# Antibody Fv mutants against an SCP2 domain-containing protein

The target is an SCP2 domain-containing protein from Hyphomicrobiales.

Target sequence: MSDKDQLVIPVKAVRDGVNKDPEFAIAARFWNARIRFYSNEADEYFMEIRDGRVVDFQQGSDGYKSSTIYVGGPRETWRDILKPAPARFCNDFFPAAIHRGMRLGGDLSSLYAYYSALQRILAVMRQEINGVKA

Starting heavy (HC) and light (LC) chains, each numbered sequentially: VH: QVQLVQSGAEVKKPGSSVKVSCKASGGTFSNLVISWVRQAPGQGLEYLGYIFPKADFTRYNQKFKGRVTITADKSTSTAYMELSSLRSEDTAVYYCARSDLSPRKQRLFDYWGQGTMVTVSS VL: DVVMTQSPLSLPVTLGQPASISCRSSQSRLDGNGKLYVYWFQQRPGQSPRRLIYKNSNRASGVPDRFSGSGSGTDFTLKISRVEAEDVGVYYCMQMTVDPATFGQGTKLEIK

The two are predicted to dock like this:
Amino acid sequence: MSDKDQLVIPVKAVRDGVNKDPEFAIAARFWNARIRFYSNEADEYFMEIRDGRVVDFQQGSDGYKSSTIYVGGPRETWRDILKPAPARFCNDFFPAAIHRGMRLGGDLSSLYAYYSALQRILAVMRQEINGVKA
Amino acid sequence: QVQLVQSGAEVKKPGSSVKVSCKASGGTFSNLVISWVRQAPGQGLEYLGYIFPKADFTRYNQKFKGRVTITADKSTSTAYMELSSLRSEDTAVYYCARSDLSPRKQRLFDYWGQGTMVTVSS
Amino acid sequence: DVVMTQSPLSLPVTLGQPASISCRSSQSRLDGNGKLYVYWFQQRPGQSPRRLIYKNSNRASGVPDRFSGSGSGTDFTLKISRVEAEDVGVYYCMQMTVDPATFGQGTKLEIK
Repeated sequence: MSDKDQLVIPVKAVRDGVNKDPEFAIAARFWNARIRFYSNEADEYFMEIRDGRVVDFQQGSDGYKSSTIYVGGPRETWRDILKPAPARFCNDFFPAAIHRGMRLGGDLSSLYAYYSALQRILAVMRQEINGVKA
Repeated sequence: QVQLVQSGAEVKKPGSSVKVSCKASGGTFSNLVISWVRQAPGQGLEYLGYIFPKADFTRYNQKFKGRVTITADKSTSTAYMELSSLRSEDTAVYYCARSDLSPRKQRLFDYWGQGTMVTVSS
Repeated sequence: DVVMTQSPLSLPVTLGQPASISCRSSQSRLDGNGKLYVYWFQQRPGQSPRRLIYKNSNRASGVPDRFSGSGSGTDFTLKISRVEAEDVGVYYCMQMTVDPATFGQGTKLEIK
């Protein structure tokens, strides 16, 4: 039906952007994670981080590897969190988890320890989605 | 040396509030999550919520929504839990516990305070 | 919230014999694909809880090697290979994979 309802993340641009981001490099040092980004409406993206670098980012699941971290929620919340000027409570994953139905799960000790790196991933997603559309 | 020292026991009337302190030593306070857990007499452990100063973030168990407030003072390395509108069923030992979330440690609930007995009686 | 169910709730054990405590979760993962991380705590009489096992099978520092954790999916187990007098207390499983953290009801271990 309409592509405007789908969560579209430019995986190659985001992977390259995150790996070039100096703040991510610092914040993600020593981080090993398999992250599932999902929507309640069945959008799904898989990211693997190995020793602080994004080594894979793809639409869909990796099929055979378990994810260690989950970030997801309503597609509407994803749209709001990814706007260039996000709405109230959609500036970051934590406020969206409290107020807008975003869920953070999995290895919470890893997620919390590397939360600054996750914030940089969101920032790069926001940049690439809105720059690509413009 | 890692240590969590809590404030002393309290006796409260129904409808009042209590504020329990938890002073953390050892490690970098901003990298800690301070969690609050209570235990009614003869009962199990019940999670109240936590504060994560690094992300400037608190989160509460929805069961206690509107009654629990968790704060921290970085200058004194002290976390606080305030429970309002007290009822007799809030009588419990209240524990703080820390999680050290520095990048190479990532240890949940690795140390606990000594507990603070809060008694709510008419 | 994820419900953690322990069995047995009371566990009398003969000194020197093994003990086994089960913990079952109401769900294994957030979206059908993830791993549940279970922690085990010991609370001796009159003391605060102390961490025994983190992330299913890892012993915390200072925990004797007679304690071991195992499990996956929805089923998790704490084992004590040879129970000693100092092991008397209540044992709790906990998950912190899905916020908020939730505890099992506790298993009271006693020496027969």

All structures and binding effects are computed, not measured, and may be mistaken.

## 1. LC Lys55Gln

LC Lys55, in CDR-L2, forms a salt bridge with target Asp107 and a hydrogen bond with target Ser109. Following Lys55Gln, the binder is predicted to bind far less tightly. The mutant cannot be placed reliably on the target, probably because a neutral amide cannot replace the charge pairing.

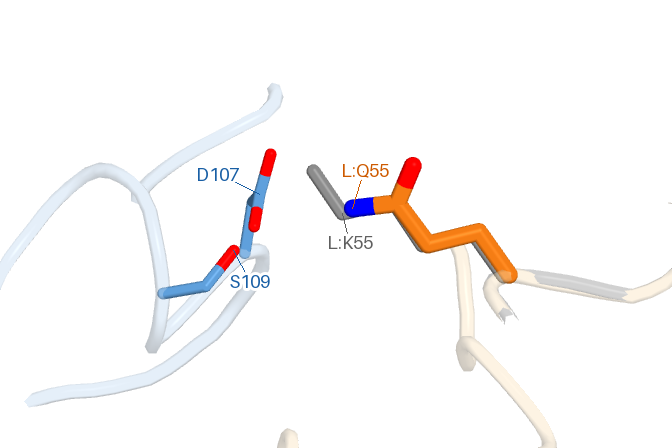
LC Lys55Gln overlaid on the parent pose near target Asp107 and Ser109, with the old side chain gray, the new orange and the target blue. Each close-up shows one of several predicted models, with close polar atoms joined by dashes; the text goes by what most predictions agree on, which may be fewer bonds.

## 2. HC Thr58Val

HC Thr58, in CDR-H2, only grazes target Ile98. Thr58Val seems to leave predicted affinity intact. The similarly sized valine makes the same marginal contact, suggesting that the hydroxyl contributes little. The parent sequence keeps threonine.

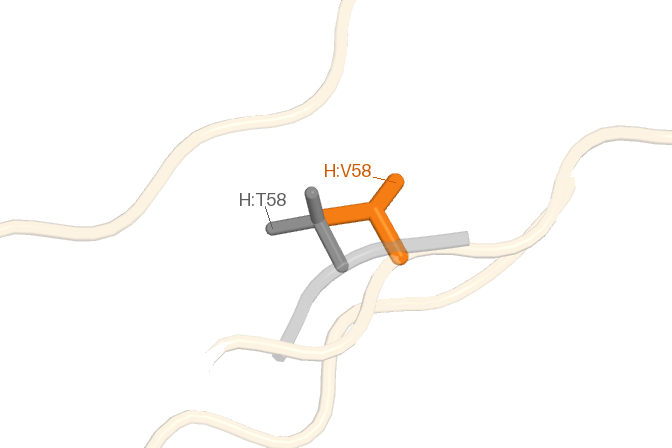
HC Thr58Val, with no target residue close enough to draw.

## 3. HC Leu101Arg

HC Leu101, in CDR-H3, rests against target Ser109, Tyr112 and Ala113. With Leu101Arg, the modelled binder grips the target far worse. No dependable binding geometry emerges. This uncharged helical patch probably cannot accommodate a long, charged side chain.

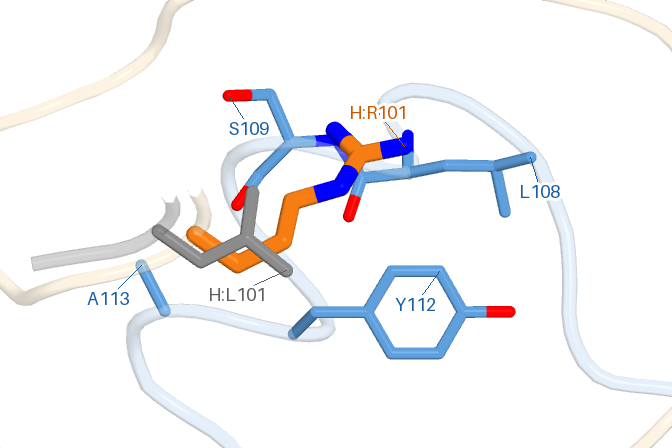
HC Leu101Arg beside target Leu108, Ser109, Tyr112 and Ala113.

## 4. LC Met96Gln

LC Met96, in CDR-L3, lies against target Leu108. Following Met96Gln, the binder is expected to bind about as tightly as the parent sequence. Glutamine keeps the contact, so reach may matter more here than hydrophobicity. The mutation is not kept.

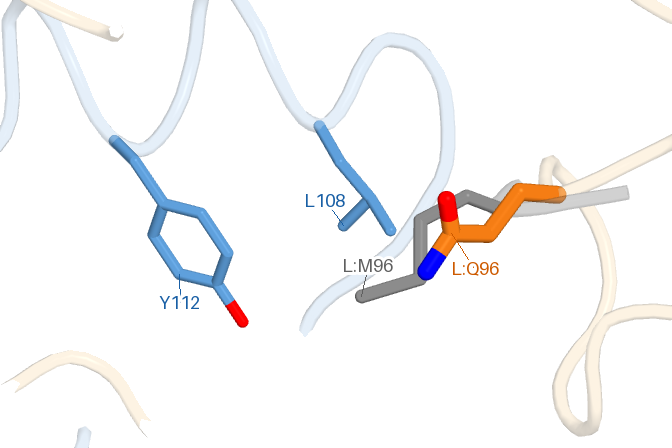
LC Met96Gln beside target Leu108 and Tyr112.

## 5. HC Ala55Thr/Leu101Pro

HC Ala55, in CDR-H2, touches target Phe94, while HC Leu101 covers target Ser109, Tyr112 and Ala113. Ala55Thr/Leu101Pro seems to diminish predicted affinity sharply. The mutant's placement is uncertain. Threonine may crowd target Phe94, and proline may distort CDR-H3 or sacrifice packing, but the effects cannot be separated.

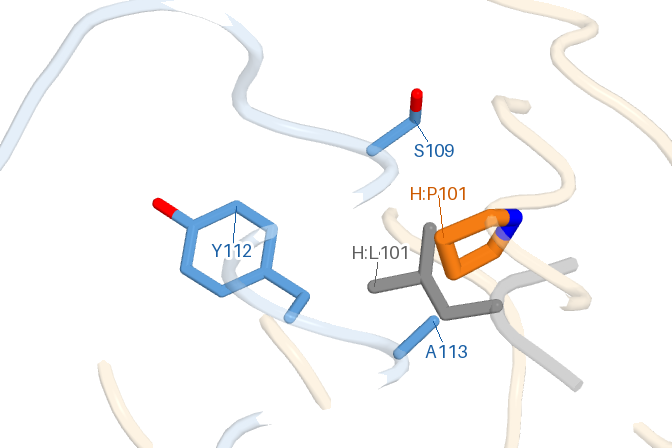
HC Leu101Pro beside target Ser109, Tyr112 and Ala113.

## 6. HC Gln106Pro

HC Gln106, in CDR-H3, sits against target Ser109 and Ala113. With Gln106Pro, the binder is predicted to grip the target far better, and it becomes the parent sequence. Proline keeps both contacts, while HC Leu108 takes over from LC Met96 against target Leu108. Proline's ring restricts the backbone and may hold the loop in a shape that fits the target helix.

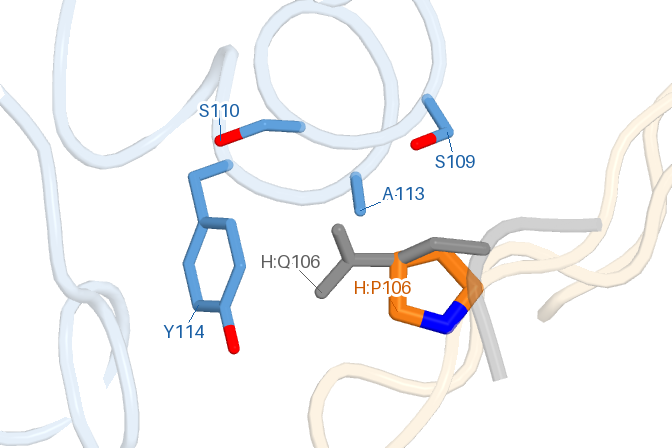
HC Gln106Pro beside target Ser109, Ser110, Ala113 and Tyr114.

## 7. HC Arg107Gly/LC Gly34Val

HC Arg107, in CDR-H3, has no lasting target contact, and LC Gly34, in CDR-L1, just brushes target Ser67. Following both mutations, the binder is predicted to bind more tightly, and both enter the parent sequence.

The valine packs against target Tyr70, and the glycine skims target Ser109. HC Val33 and Tyr50 gain packing with target Tyr112, as does HC Phe57 with target Ala97. HC Pro103 loses its backbone hydrogen bond to target Tyr114, and HC Pro106 loses its packing. Added nonpolar contact or a freer loop could explain the gain, but neither mutation is isolated.

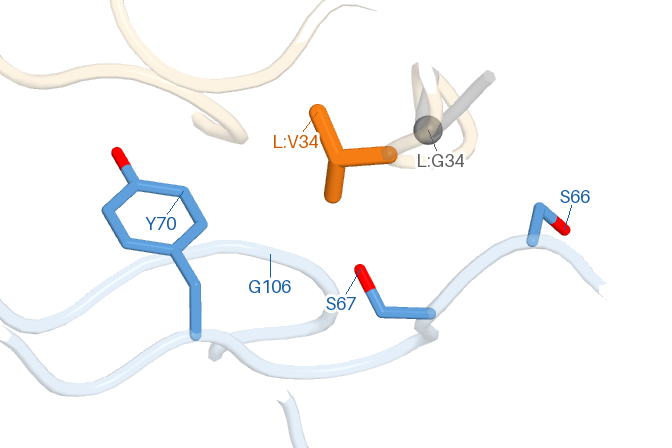
LC Gly34Val beside target Ser66, Ser67, Tyr70 and Gly106.

## 8. HC Tyr50Val

HC Tyr50, in CDR-H2, packs against target Tyr112 and hydrogen-bonds to it. Tyr50Val seems to enhance predicted affinity and is carried forward.

Valine hardly reaches target Tyr112. Elsewhere, HC Ala55 meets target Tyr115, and the backbones of HC Pro103 and Pro106 hydrogen-bond to target Tyr114 and Ser109, respectively. HC Phe57 leaves target Ala97, and LC Lys35 and Thr97 lose backbone hydrogen bonds to target Ser67 and Tyr70. With these neighbours, the smaller side chain may let the heavy chain seat better.

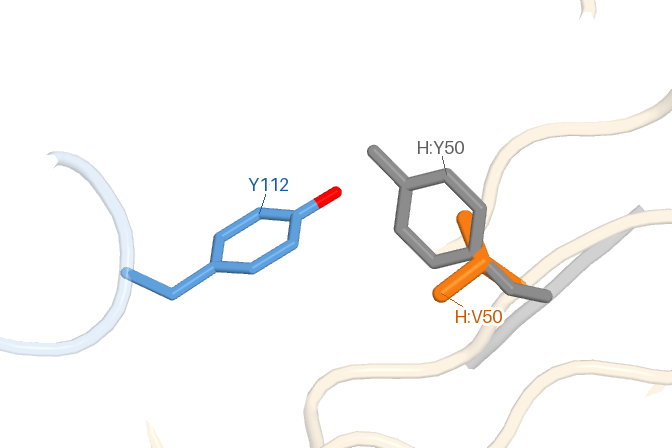
HC Tyr50Val beside target Tyr112.

## 9. HC Gly107Leu

HC Gly107 lightly touches target Ser109. With Gly107Leu, the modelled binder grips the target worse. Leucine adds no real contact, while the hydrogen bond from HC Pro106 to target Ser109 and the packing of LC Lys55 against target Asp107 disappear. Glycine may permit a loop shape that larger residues disfavor.

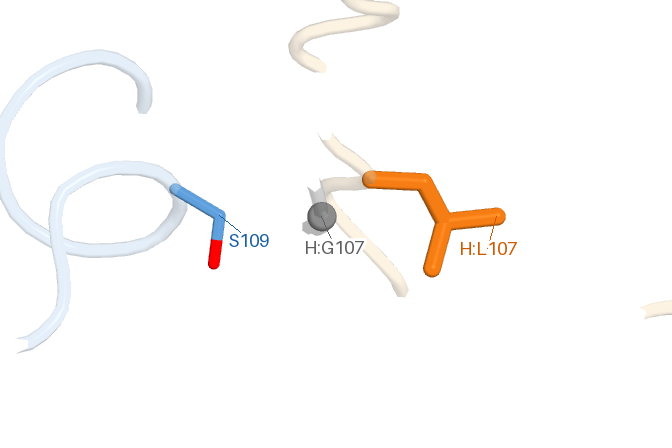
HC Gly107Leu beside target Ser109.

## 10. HC Pro106Tyr

HC Pro106 nestles against target Ser109 and Ala113, with a backbone hydrogen bond to that serine. Following Pro106Tyr, the binder is expected to bind less tightly. Tyrosine finds no stable contact, HC Pro103 loses its bond to target Tyr114, and HC Leu108 leaves target Tyr112. As with glutamine, the loop probably misses proline's constraint.

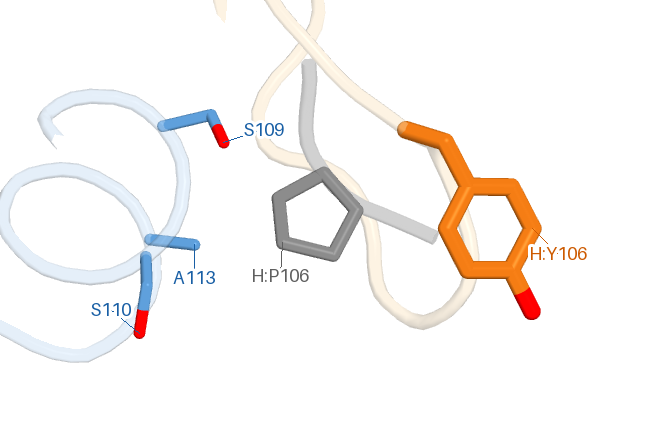
HC Pro106Tyr with target Ser109, Ser110 and Ala113.

## 11. LC Lys55Thr

LC Lys55 now both packs against target Asp107 and forms a salt bridge with it. Lys55Thr seems to diminish predicted affinity greatly. Threonine scarcely reaches target Asp107 and Ser109, and a new hydrogen bond from HC Lys54 to target Ser116 does not compensate. Both neutral replacements point to a need for the positive charge.

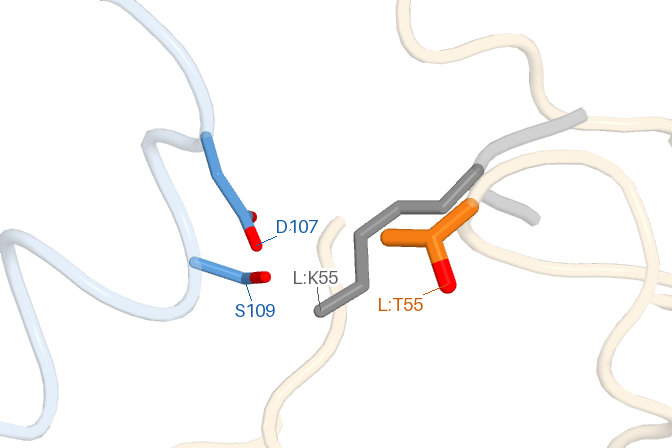
LC Lys55Thr beside target Asp107 and Ser109.

## 12. LC Gly32Thr

LC Gly32, in CDR-L1, grazes target Arg36 and Ser67. With Gly32Thr, the predicted grip is about the same, and the parent sequence stands. Threonine adds a backbone hydrogen bond to target Arg36 and packing against target Tyr70. The contacts do not explain why no gain follows.

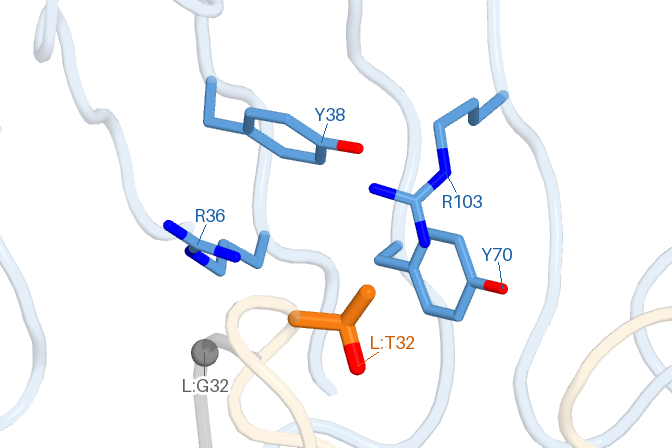
LC Gly32Thr beside target Arg36, Tyr38, Tyr70 and Arg103.

## 13. HC Leu101Ile

HC Leu101 now contacts target Tyr112 and Ala113. Following Leu101Ile, the binder is predicted to bind about as tightly as the parent sequence, which keeps leucine. Isoleucine preserves both contacts. HC Lys54 and Pro103 gain packing with target Tyr115 and Tyr114, LC Lys35 regains its bond to target Ser67, and HC Leu108 leaves target Tyr112. An aliphatic side chain of this size appears sufficient.

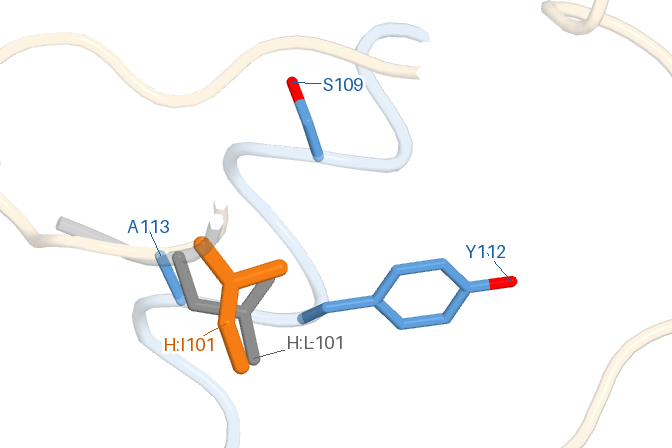
HC Leu101Ile beside target Ser109, Tyr112 and Ala113.

## 14. HC Leu108Arg

HC Leu108, in CDR-H3, fits against target Leu108, Ser109 and Tyr112. Leu108Arg seems to diminish computed affinity severely. Arginine holds no consistent contact, probably because this largely nonpolar surface offers no partner for its charge.

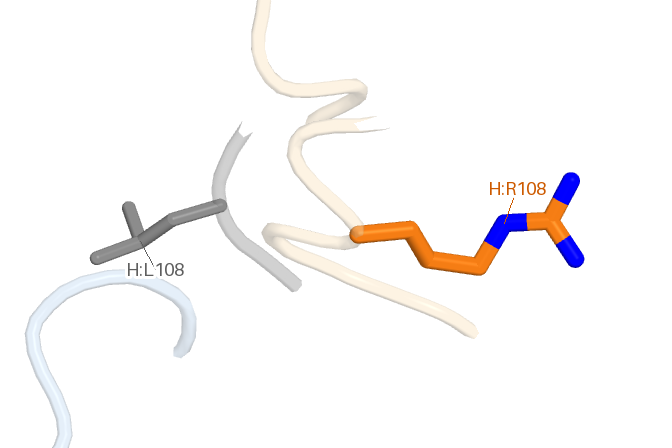
HC Leu108Arg with the parent binder overlaid on the mutant pose and no target residue near enough to draw.

## 15. HC Val33Leu/Val50Tyr

HC Val33, in CDR-H1, leans on target Tyr112, which HC Val50 only brushes. With Val33Leu/Val50Tyr, the modelled binder grips the target about the same, and the pair is not kept.

Both new residues pack against target Tyr112, and the tyrosine restores its hydrogen bond. HC Phe57 regains target Ala97, while HC Ala55 loses target Tyr115. HC Leu101 trades target Ala113 for Ser109, and HC Pro103 swaps its hydrogen bond to target Tyr114 for packing. Since valine earlier outranks tyrosine at HC position 50, leucine may offset a cost, though it is never tested alone.

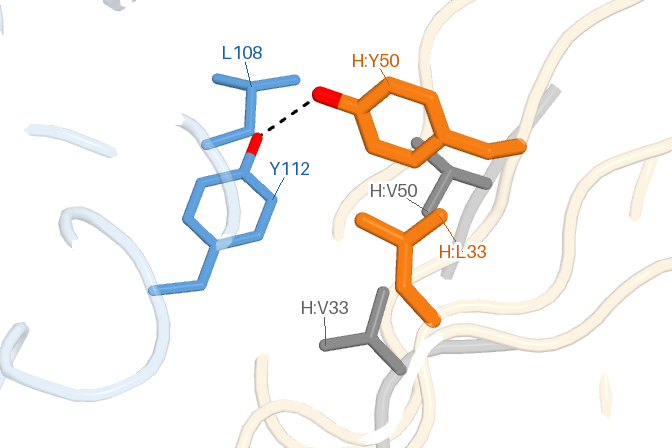
HC Val33Leu/Val50Tyr beside target Leu108 and Tyr112.

## Final design and target preferences

Mutant 8 is the best overall, carrying HC Tyr50Val/Gln106Pro/Arg107Gly and LC Gly34Val. It is predicted to bind far better than the start, with a confidently modelled interface.

Final sequence: VH: QVQLVQSGAEVKKPGSSVKVSCKASGGTFSNLVISWVRQAPGQGLEYLGVIFPKADFTRYNQKFKGRVTITADKSTSTAYMELSSLRSEDTAVYYCARSDLSPRKPGLFDYWGQGTMVTVSS VL: DVVMTQSPLSLPVTLGQPASISCRSSQSRLDGNVKLYVYWFQQRPGQSPRRLIYKNSNRASGVPDRFSGSGSGTDFTLKISRVEAEDVGVYYCMQMTVDPATFGQGTKLEIK

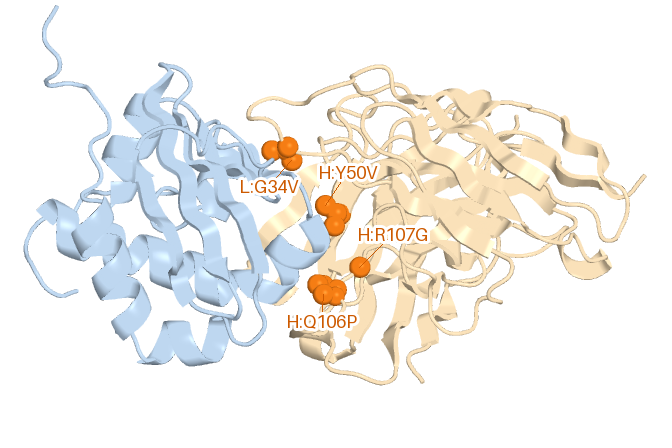
The final complex, with the target pale blue, the binder pale orange and side chains that differ from the start as orange spheres.

The predictions favor nonpolar packing along the target helix from Leu108 to Tyr115, beside a salt bridge from LC Lys55 to target Asp107. In CDR-H3, they favor leucine or isoleucine at 101, proline at 106, glycine over leucine at 107, and leucine at 108. Valine is preferred at HC 50 when HC 33 is valine.

HC Phe52 and Phe57 cover target Phe94 and Tyr112, LC Val34 meets target Tyr70, and LC Tyr37 and Thr97 hold target Gly106, although none is tested individually. The predictions argue against neutralizing LC 55, placing arginine at HC 101 or 108, or putting bulky residues at HC 106 and 107.